The binder covers a patch of peptide-methionine (S)-S-oxide reductase from Protostomia, made up of a helical stretch and the strands and loops around it. The surface mixes aromatic and small nonpolar side chains with charged ones, and the 82-residue minibinder lays its third and fourth helices across it. Nothing here was tested at the bench: the structures and all effects on binding are predictions.

Target: MEEKAYFALACFWKPDAQFGCQPGVLQTRVGYCGGTGSAPIYPKVNDHTEAVEVTFDSSVISYEDLLSLFWQFHDPCSCSKRQYMSAIFYTSDRQKQMAQDSKKRHEIELGKSVTTQIQPLNVFHEAEE

Starting binder: GYAREFRRLWRRGRLKTPDRFERAARRITERAARRRGRRLSRVKYRNIRVQGRKHYRRARRHPAQFEDHIPDVVEFFVELAN

Co-folded model of the target and the binder:
């Protein structure tokens, strides 16, 4: 079953490739999320953050698997502010709950808090490929 | 490093086809694998091709943005050797 997930983990160039190489990931797109105003154009991205849209076959790779990879692919304690934040943009109450639980488990494993924001997905502004 | 060399090749016009870009990316991953005493699997070569061509197209459409992110792109290909 095809599903989409949205993550910000610093820039989007490397994470796009990292997610794109995972079995069960069908497609990735890069873009911007979390801002206020019109579609951002690099380098003037205003208050938007760089993000990756991950389209996945949930029978092969689960949203929980993607969350585990999200934590593996970056250091959520050192992400810079502005356009390079650590964030999970959920599209459903299920994704929201799973992201919150995943963050709590990751903080327990690290023994400290992370900066990761969990927000609803409003608009994904695709950066042209 | 790898990123400095890749940037130099890109700026000199040596990576302005999909095949040349992919070959440069493959060389990075192969060098990293040799340093770790590893051989690249068939899956890793497919990933180099797919991601190399994808990033080439993005770099051609957005060259200034690509130049700012060459270190991240190169780091992906280095880490793919793991």
């Amino acid at each position: 079953m095809e599903e989409k997930a949205y993550f910000a983990l610093a820039c989007f160039w490397k994470p796009d490739a990292q997610f794109g190489c995972q079995p069960g990931v069908l497609q990735t797109r890069v873009g911007y999320c979390g801002g206020t105003g019109s579609a951002p154009i690099y380098p003037k991205v205003n208050d938007h953050t760089e993000a990756v849209e991950v389209t996945f076959d949930s029978s092969v790779i689960s949203y929980e698997d993607l969350l585990s990879l999200f934590w593996q692919f970056h250091d959520p304690c050192s992400c810079s502010k502005r356009q390079y934040m650590s964030a999970i943009f959920y599209t459903s109450d299920r994704q929201k709950q799973m992201a919150q639980d995943s963050k709590k488990r990751h903080e327990i494993e690290l023994g400290k808090s992370v900066t990761t924001q969990i927000q609803p997905l409003n608009v994904f502004h695709e950066a042209e490929e | 490093g790898y990123a400095r060399e890749f940037r130099r090749l890109w700026r000199r016009g040596r990576l302005k086809t999909p095949d040349r870009f992919e070959r440069a990316a493959r060389r990075i991953t192969e060098r990293a694998a040799r340093r770790r005493g590893r051989r690249l699997s068939r899956v890793k070569y497919r990933n180099i091709r797919v991601q190399g061509r994808k990033h080439y197209r993005r770099a051609r459409r957005h060259p200034a943005q690509f130049e700012d992110h060459i270190p991240d792109v190169v780091e992906f290909f280095v880490e793919l050797a793991n």

Each round edits the reference, meaning the best design so far, and is compared with it. All edits are on the binder.

## Round 1: positions 51, 72 and 79

Changing glutamine 51 to leucine, aspartate 72 to asparagine and glutamate 79 to arginine is expected to reduce affinity sharply. In the reference, Gln51 rests on target Ala17 and Cys21, Asp72 touches target Cys11, and Glu79 forms a salt bridge with target Lys14. The variant has no reliable placement. Arginine facing lysine would turn attraction into repulsion, a plausible cause, though the other edits may contribute.

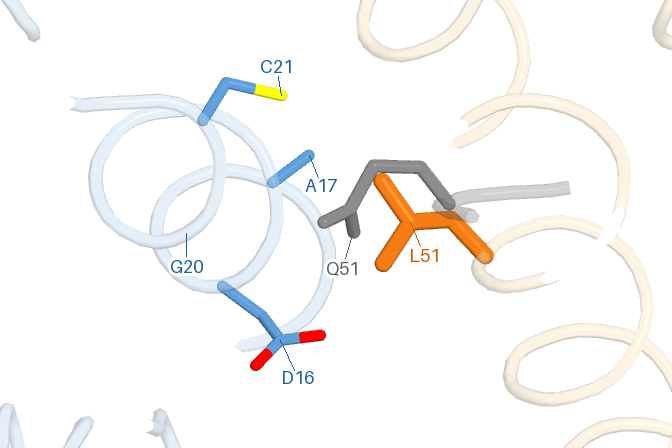
Glutamine 51 to leucine near target Asp16, Ala17, Gly20 and Cys21, with the old side chain gray, the new one orange and target residues blue. In every panel, a dashed line is a polar contact in that particular model; only those that persist from model to model count as bonds in the text.

## Round 2: positions 59, 66 and 73

Alanine 59 to lysine, phenylalanine 66 to tryptophan and valine 73 to aspartate together are expected to reduce affinity greatly. All sit around target Trp13, which Phe66 and Val73 pack against and Ala59 just grazes. No convincing complex emerges. Surrounding a largely nonpolar indole ring with charges and extra bulk probably spoils the fit.

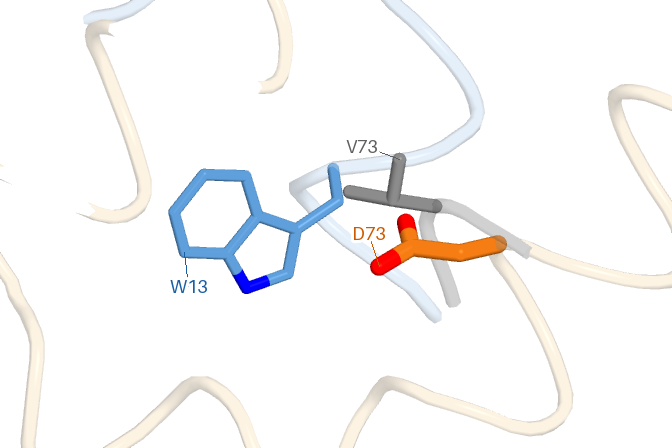
Valine 73 to aspartate, beside target Trp13.

## Round 3: positions 61, 66 and 79

With arginine 61 to methionine, phenylalanine 66 to valine and glutamate 79 to lysine, affinity is expected to be much reduced. The binding position becomes uncertain, so only the old contacts offer clues. Methionine cannot keep Arg61's salt bridge to target Glu128, valine offers target Trp13 less surface, and Lys79 would face the like charge of target Lys14.

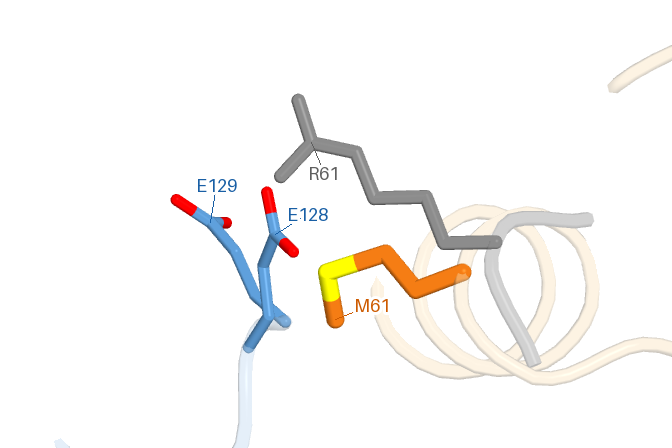
Arginine 61 to methionine near target Glu128 and Glu129, with the variant overlaid on the earlier design's pose.

## Round 4: positions 66 and 72

Taking phenylalanine 66 to methionine and aspartate 72 to phenylalanine is expected to reduce affinity. Both new side chains keep the old partners, Met66 on target Trp13 and Phe72 on target Cys11, but the binder's His55 loses its hydrogen bond to the Trp13 backbone. This suggests a subtly altered seating, which cannot be assigned to either edit alone.

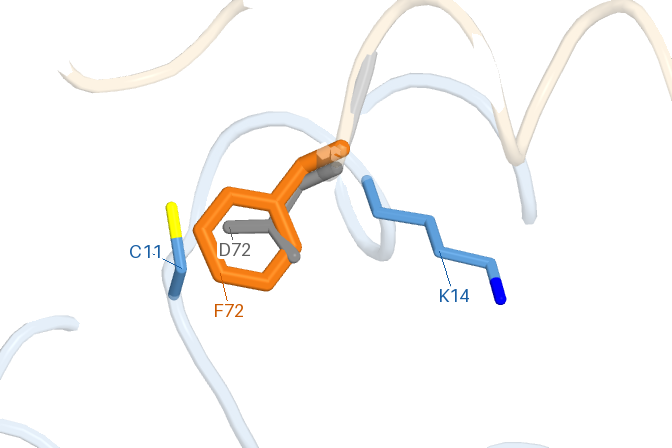
Aspartate 72 to phenylalanine, with target Cys11 and Lys14.

## Round 5: positions 51, 57 and 61

This round combines glutamine 51 to arginine, arginine 57 to histidine and arginine 61 to lysine, and is expected to reduce affinity substantially. It yields no dependable pose. Arg57 has no stable target contact to lose, and lysine keeps the charge that suits target Glu128. A long, charged Arg51 may fit poorly against target Ala17 and Cys21, but that is a guess.

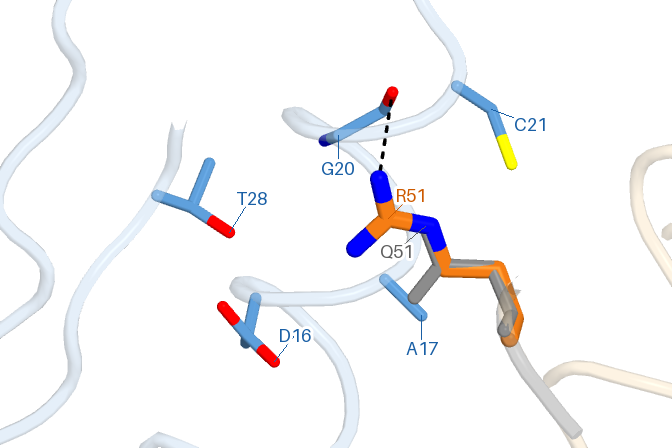
Glutamine 51 to arginine among target Asp16, Ala17, Gly20, Cys21 and Thr28.

## Round 6: positions 54, 61 and 75

Lysine 54 to arginine, arginine 61 to tyrosine and glutamate 75 to asparagine are expected to reduce affinity by a wide margin. The reference's Lys54 pairs with target Asp16 and hydrogen bonds to target Thr28, backbone included, an arrangement that arginine's broader tip may not reproduce. The other edits remove the charges that pair with target Glu128 and Lys14. The variant cannot be placed with any certainty.

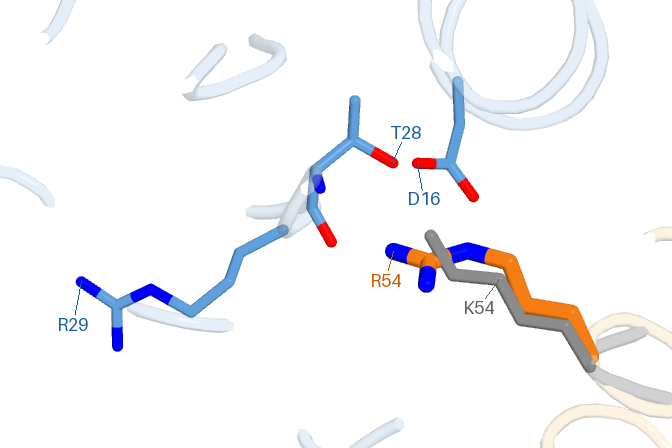
Lysine 54 to arginine near target Asp16, Thr28 and Arg29, with the variant superimposed on the earlier design's pose.

## Round 7: positions 61, 66 and 69

After arginine 61 to tyrosine, phenylalanine 66 to valine and histidine 69 to arginine, the binder is expected to have greatly reduced affinity. In the reference, His69 lies against target Cys11 and Trp13, and Phe66 also meets Trp13. Replacing both rings probably undermines that packing, while Tyr61 gives up the charge pair with target Glu128. No trustworthy pose is available to check this.

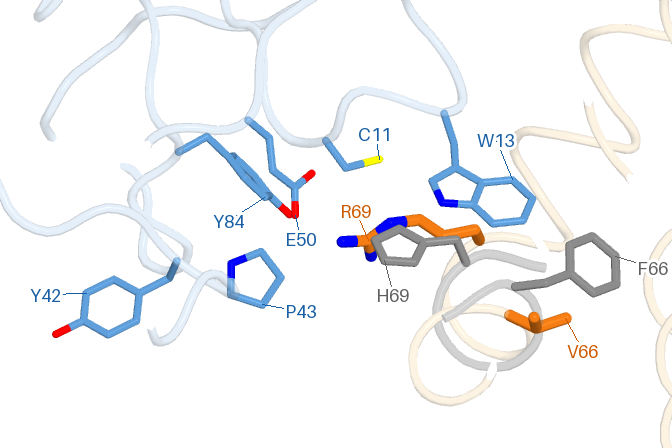
Histidine 69 to arginine and phenylalanine 66 to valine, with target Cys11, Trp13, Tyr42, Pro43, Glu50 and Tyr84.

## Round 8: positions 28 and 47

Changing isoleucine 28 to threonine and asparagine 47 to histidine is expected to enhance affinity. Binder position 28, in the second helix, makes no lasting target contact either way. His47, in the third, touches target Cys21 just as Asn47 does. Its ring may cover the sulfur better, but the unchanged contacts do not really explain the gain. Both edits enter the reference.

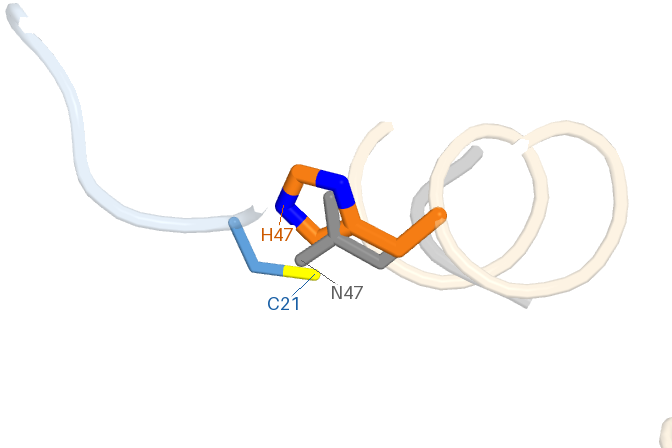
Asparagine 47 to histidine, next to target Cys21.

## Round 9: positions 59, 66 and 76

Alanine 59 to aspartate, phenylalanine 66 to glutamine and phenylalanine 76 to tyrosine are expected to reduce affinity severely. The first two bring polar groups to the surroundings of target Trp13. The last adds a hydroxyl to the ring that covers target Ala17, Gln18 and Cys21. The complex is no longer well defined, perhaps because polar groups are costly to bury without partners.

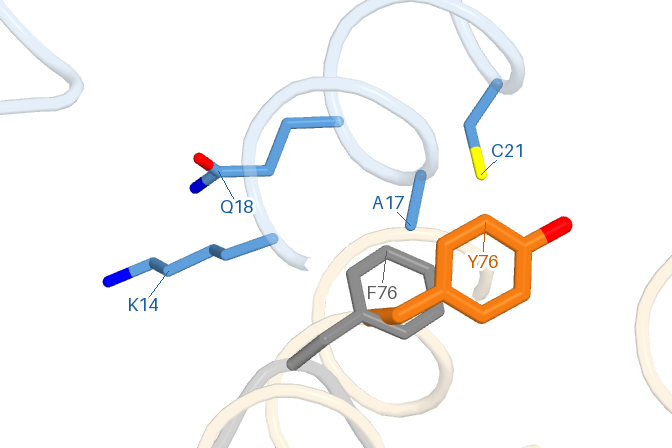
Phenylalanine 76 to tyrosine, with target Lys14, Ala17, Gln18 and Cys21.

## Round 10: positions 59, 76 and 79

The combination of alanine 59 to methionine, phenylalanine 76 to valine and glutamate 79 to tyrosine is expected to reduce affinity markedly. Here the binder shifts. Val76 meets target Trp13 instead of Ala17, Gln18 and Cys21, Tyr79 leans on target Lys14 and Gln18 without a salt bridge, and Met59 finds no steady partner.

Gln51 also leaves target Cys21, and His55 loses both target Ala17 and its hydrogen bond to the Trp13 backbone. Phe76 may help hold the binder in register on the target helix.

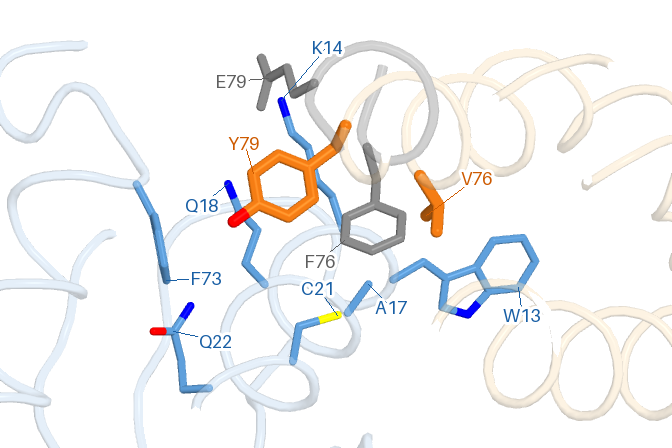
Phenylalanine 76 to valine and glutamate 79 to tyrosine, with target Trp13, Lys14, Ala17, Gln18, Cys21, Gln22 and Phe73.

## Round 11: positions 32, 64 and 65

With alanine 32 to valine, alanine 64 to arginine and glutamine 65 to histidine, the design is expected to show enhanced affinity. Val32 has no persistent target contact, and Arg64 only brushes target Tyr42. His65 keeps glutamine's packing on target Trp13 and Tyr42, reaches target Phe12 and hydrogen bonds to target Glu50. The binder's His69 also gains target Tyr84.

An imidazole suits this aromatic corner because it offers both a flat face and a hydrogen bond donor. His65 is thus the likeliest contributor, though it is not tested alone. All three edits are carried forward.

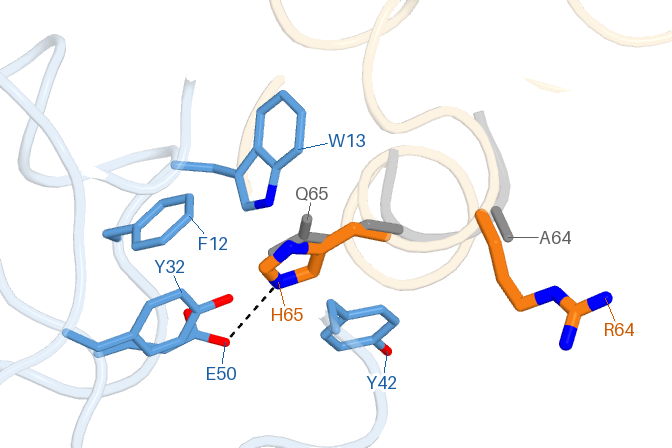
Glutamine 65 to histidine and alanine 64 to arginine, with target Phe12, Trp13, Tyr32, Tyr42 and Glu50.

## Round 12: positions 59 and 66

Alanine 59 to methionine plus phenylalanine 66 to aspartate is expected to reduce affinity heavily. Asp66 puts a small, charged group where a phenyl ring meets target Trp13, and Met59 may crowd the same area. The variant has no credible docked position, so these remain inferences.

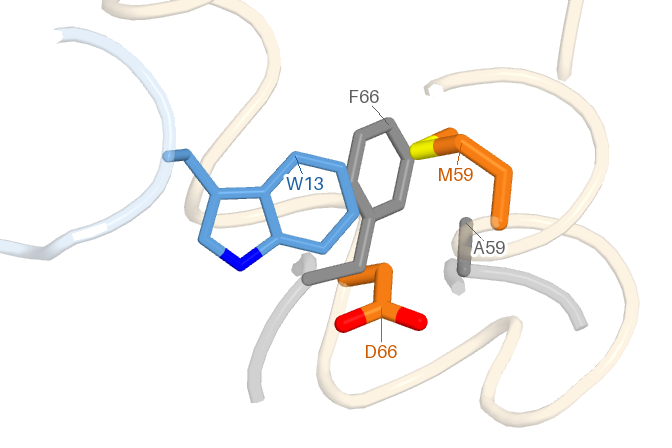
Alanine 59 to methionine and phenylalanine 66 to aspartate, around target Trp13.

## Round 13: positions 55, 68 and 73

Changing histidine 55 to methionine, aspartate 68 to tryptophan and valine 73 to tryptophan is expected to reduce affinity steeply. Met55 hardly reaches target Trp13, and Trp73 loses the hold that valine has on it. Trp68 trades a hydrogen bond to target Tyr42 for glancing contact with Tyr42 and Tyr84.

Elsewhere, Lys54 loses its bond to the target Thr28 backbone, Arg58 leaves target Val30, and Phe66 leaves Trp13. Such widespread loosening suggests that the bulky tryptophans prop the surfaces apart.

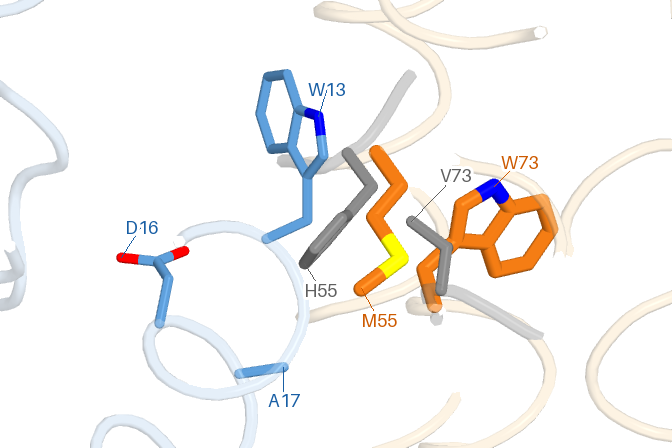
Histidine 55 to methionine and valine 73 to tryptophan, with target Trp13, Asp16 and Ala17.

## Round 14: positions 64, 66 and 76

Arginine 64 to histidine, phenylalanine 66 to tyrosine and phenylalanine 76 to methionine are together expected to reduce affinity a great deal. Arg64 has only marginal contact with target Tyr42, so suspicion falls on the phenylalanines. Tyr66 adds a hydroxyl near target Trp13, and Met76 replaces a rigid ring with a flexible chain over target Ala17, Gln18 and Cys21. The prediction does not settle on a pose.

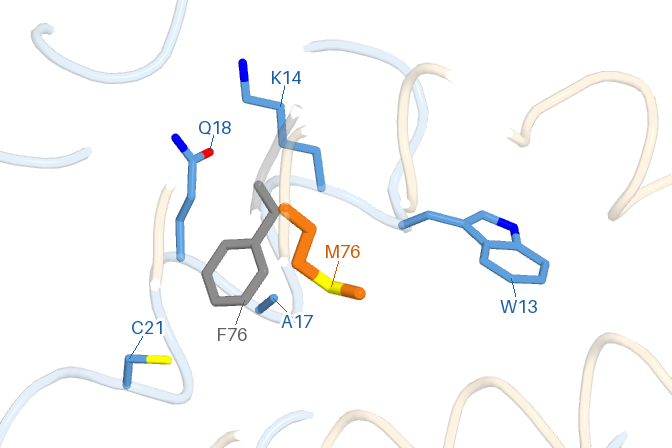
Phenylalanine 76 to methionine, with target Trp13, Lys14, Ala17, Gln18 and Cys21.

## Round 15: positions 18, 46 and 55

Making the edits proline 18 to alanine, arginine 46 to histidine and histidine 55 to methionine is expected to enhance affinity. Binder positions 18 and 46 have no steady target contact before or after, although alanine could stabilize the second helix. Met55 packs on target Trp13, giving up histidine's backbone hydrogen bond and its contact with target Ala17.

A flexible, nonpolar thioether can sit well on an indole, but the contacts alone do not account for the gain. The hydrogen bond appears dispensable, and round 13's loss more likely comes from its tryptophans. The reference takes all three edits.

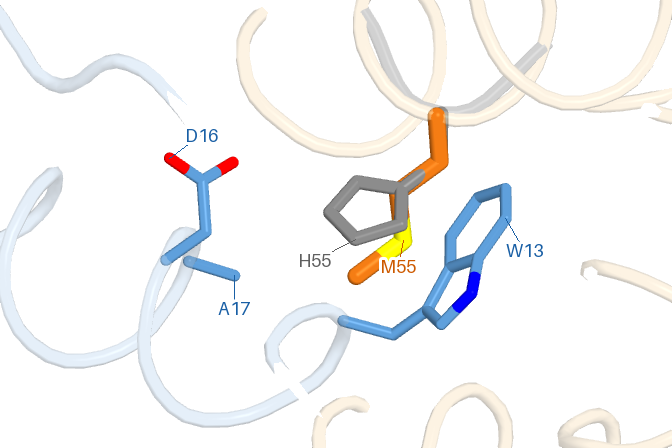
Histidine 55 to methionine, with target Trp13, Asp16 and Ala17.

## Round 16: positions 69 and 79

Histidine 69 to aspartate with glutamate 79 to alanine is expected to reduce affinity strongly. By now His69 spans target Cys11, Trp13, Tyr42 and Tyr84, and hydrogen bonds to Tyr84. Asp69 keeps Cys11 and Trp13 and gains a hydrogen bond to Trp13, but loses both tyrosines. Ala79 drops the salt bridge to target Lys14, and Asp68 loses its bond to Tyr42. New packing between Asp72 and Lys14 apparently does not compensate.

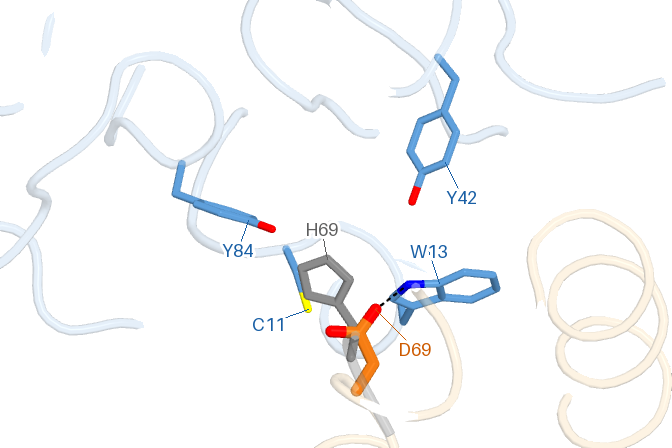
Histidine 69 to aspartate, with target Cys11, Trp13, Tyr42 and Tyr84.

## What the predictions favor

The best design is the round 15 variant, which carries the edits of rounds 8, 11 and 15. It has a confidently modelled interface and is expected to have greatly enhanced affinity over the start.

Final binder: GYAREFRRLWRRGRLKTADRFERAARRTTERVARRRGRRLSRVKYHHIRVQGRKMYRRARRHPRHFEDHIPDVVEFFVELAN

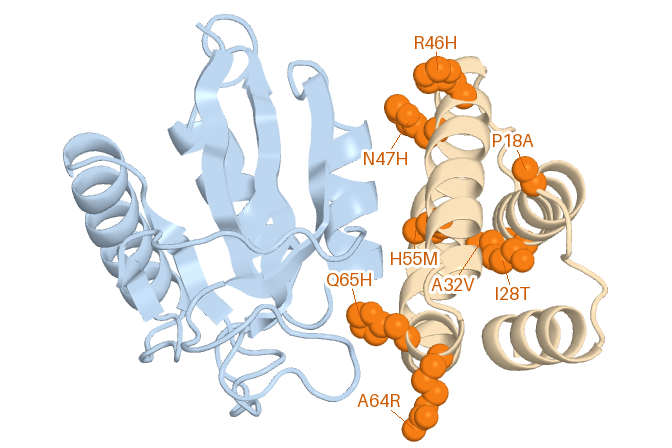
The whole final complex, with the target pale blue, the binder pale orange and side chains that differ from the start as orange spheres.

Edits always come in groups, so preferences at single positions are inferred. The predictions favor a close, nonpolar fit around target Trp13, supplied by Met55, Phe66, Val73 and the stem of Arg58. Histidines at 65 and 69 extend it, packing against the target's aromatic loop residues while hydrogen bonding to target Glu50 and Tyr84. Along the target helix, the favored side chains are Phe76, Gln51 and His47, all meeting target Cys21.

Around this core, the predictions favor matched polar partners: Lys54 and Arg58 for target Asp16, Glu75 and Glu79 for target Lys14, and Asp68 for target Tyr42. Arg61's starting salt bridge to target Glu128 is absent from the final model, so it looks less central.

Avoid charged side chains at binder positions 59, 66 and 73, tryptophans at 68 and 73, and positive charge facing target Lys14. Above all, keep Phe66, Phe76 and Glu79, since every variant that replaces any of them is expected to have reduced affinity.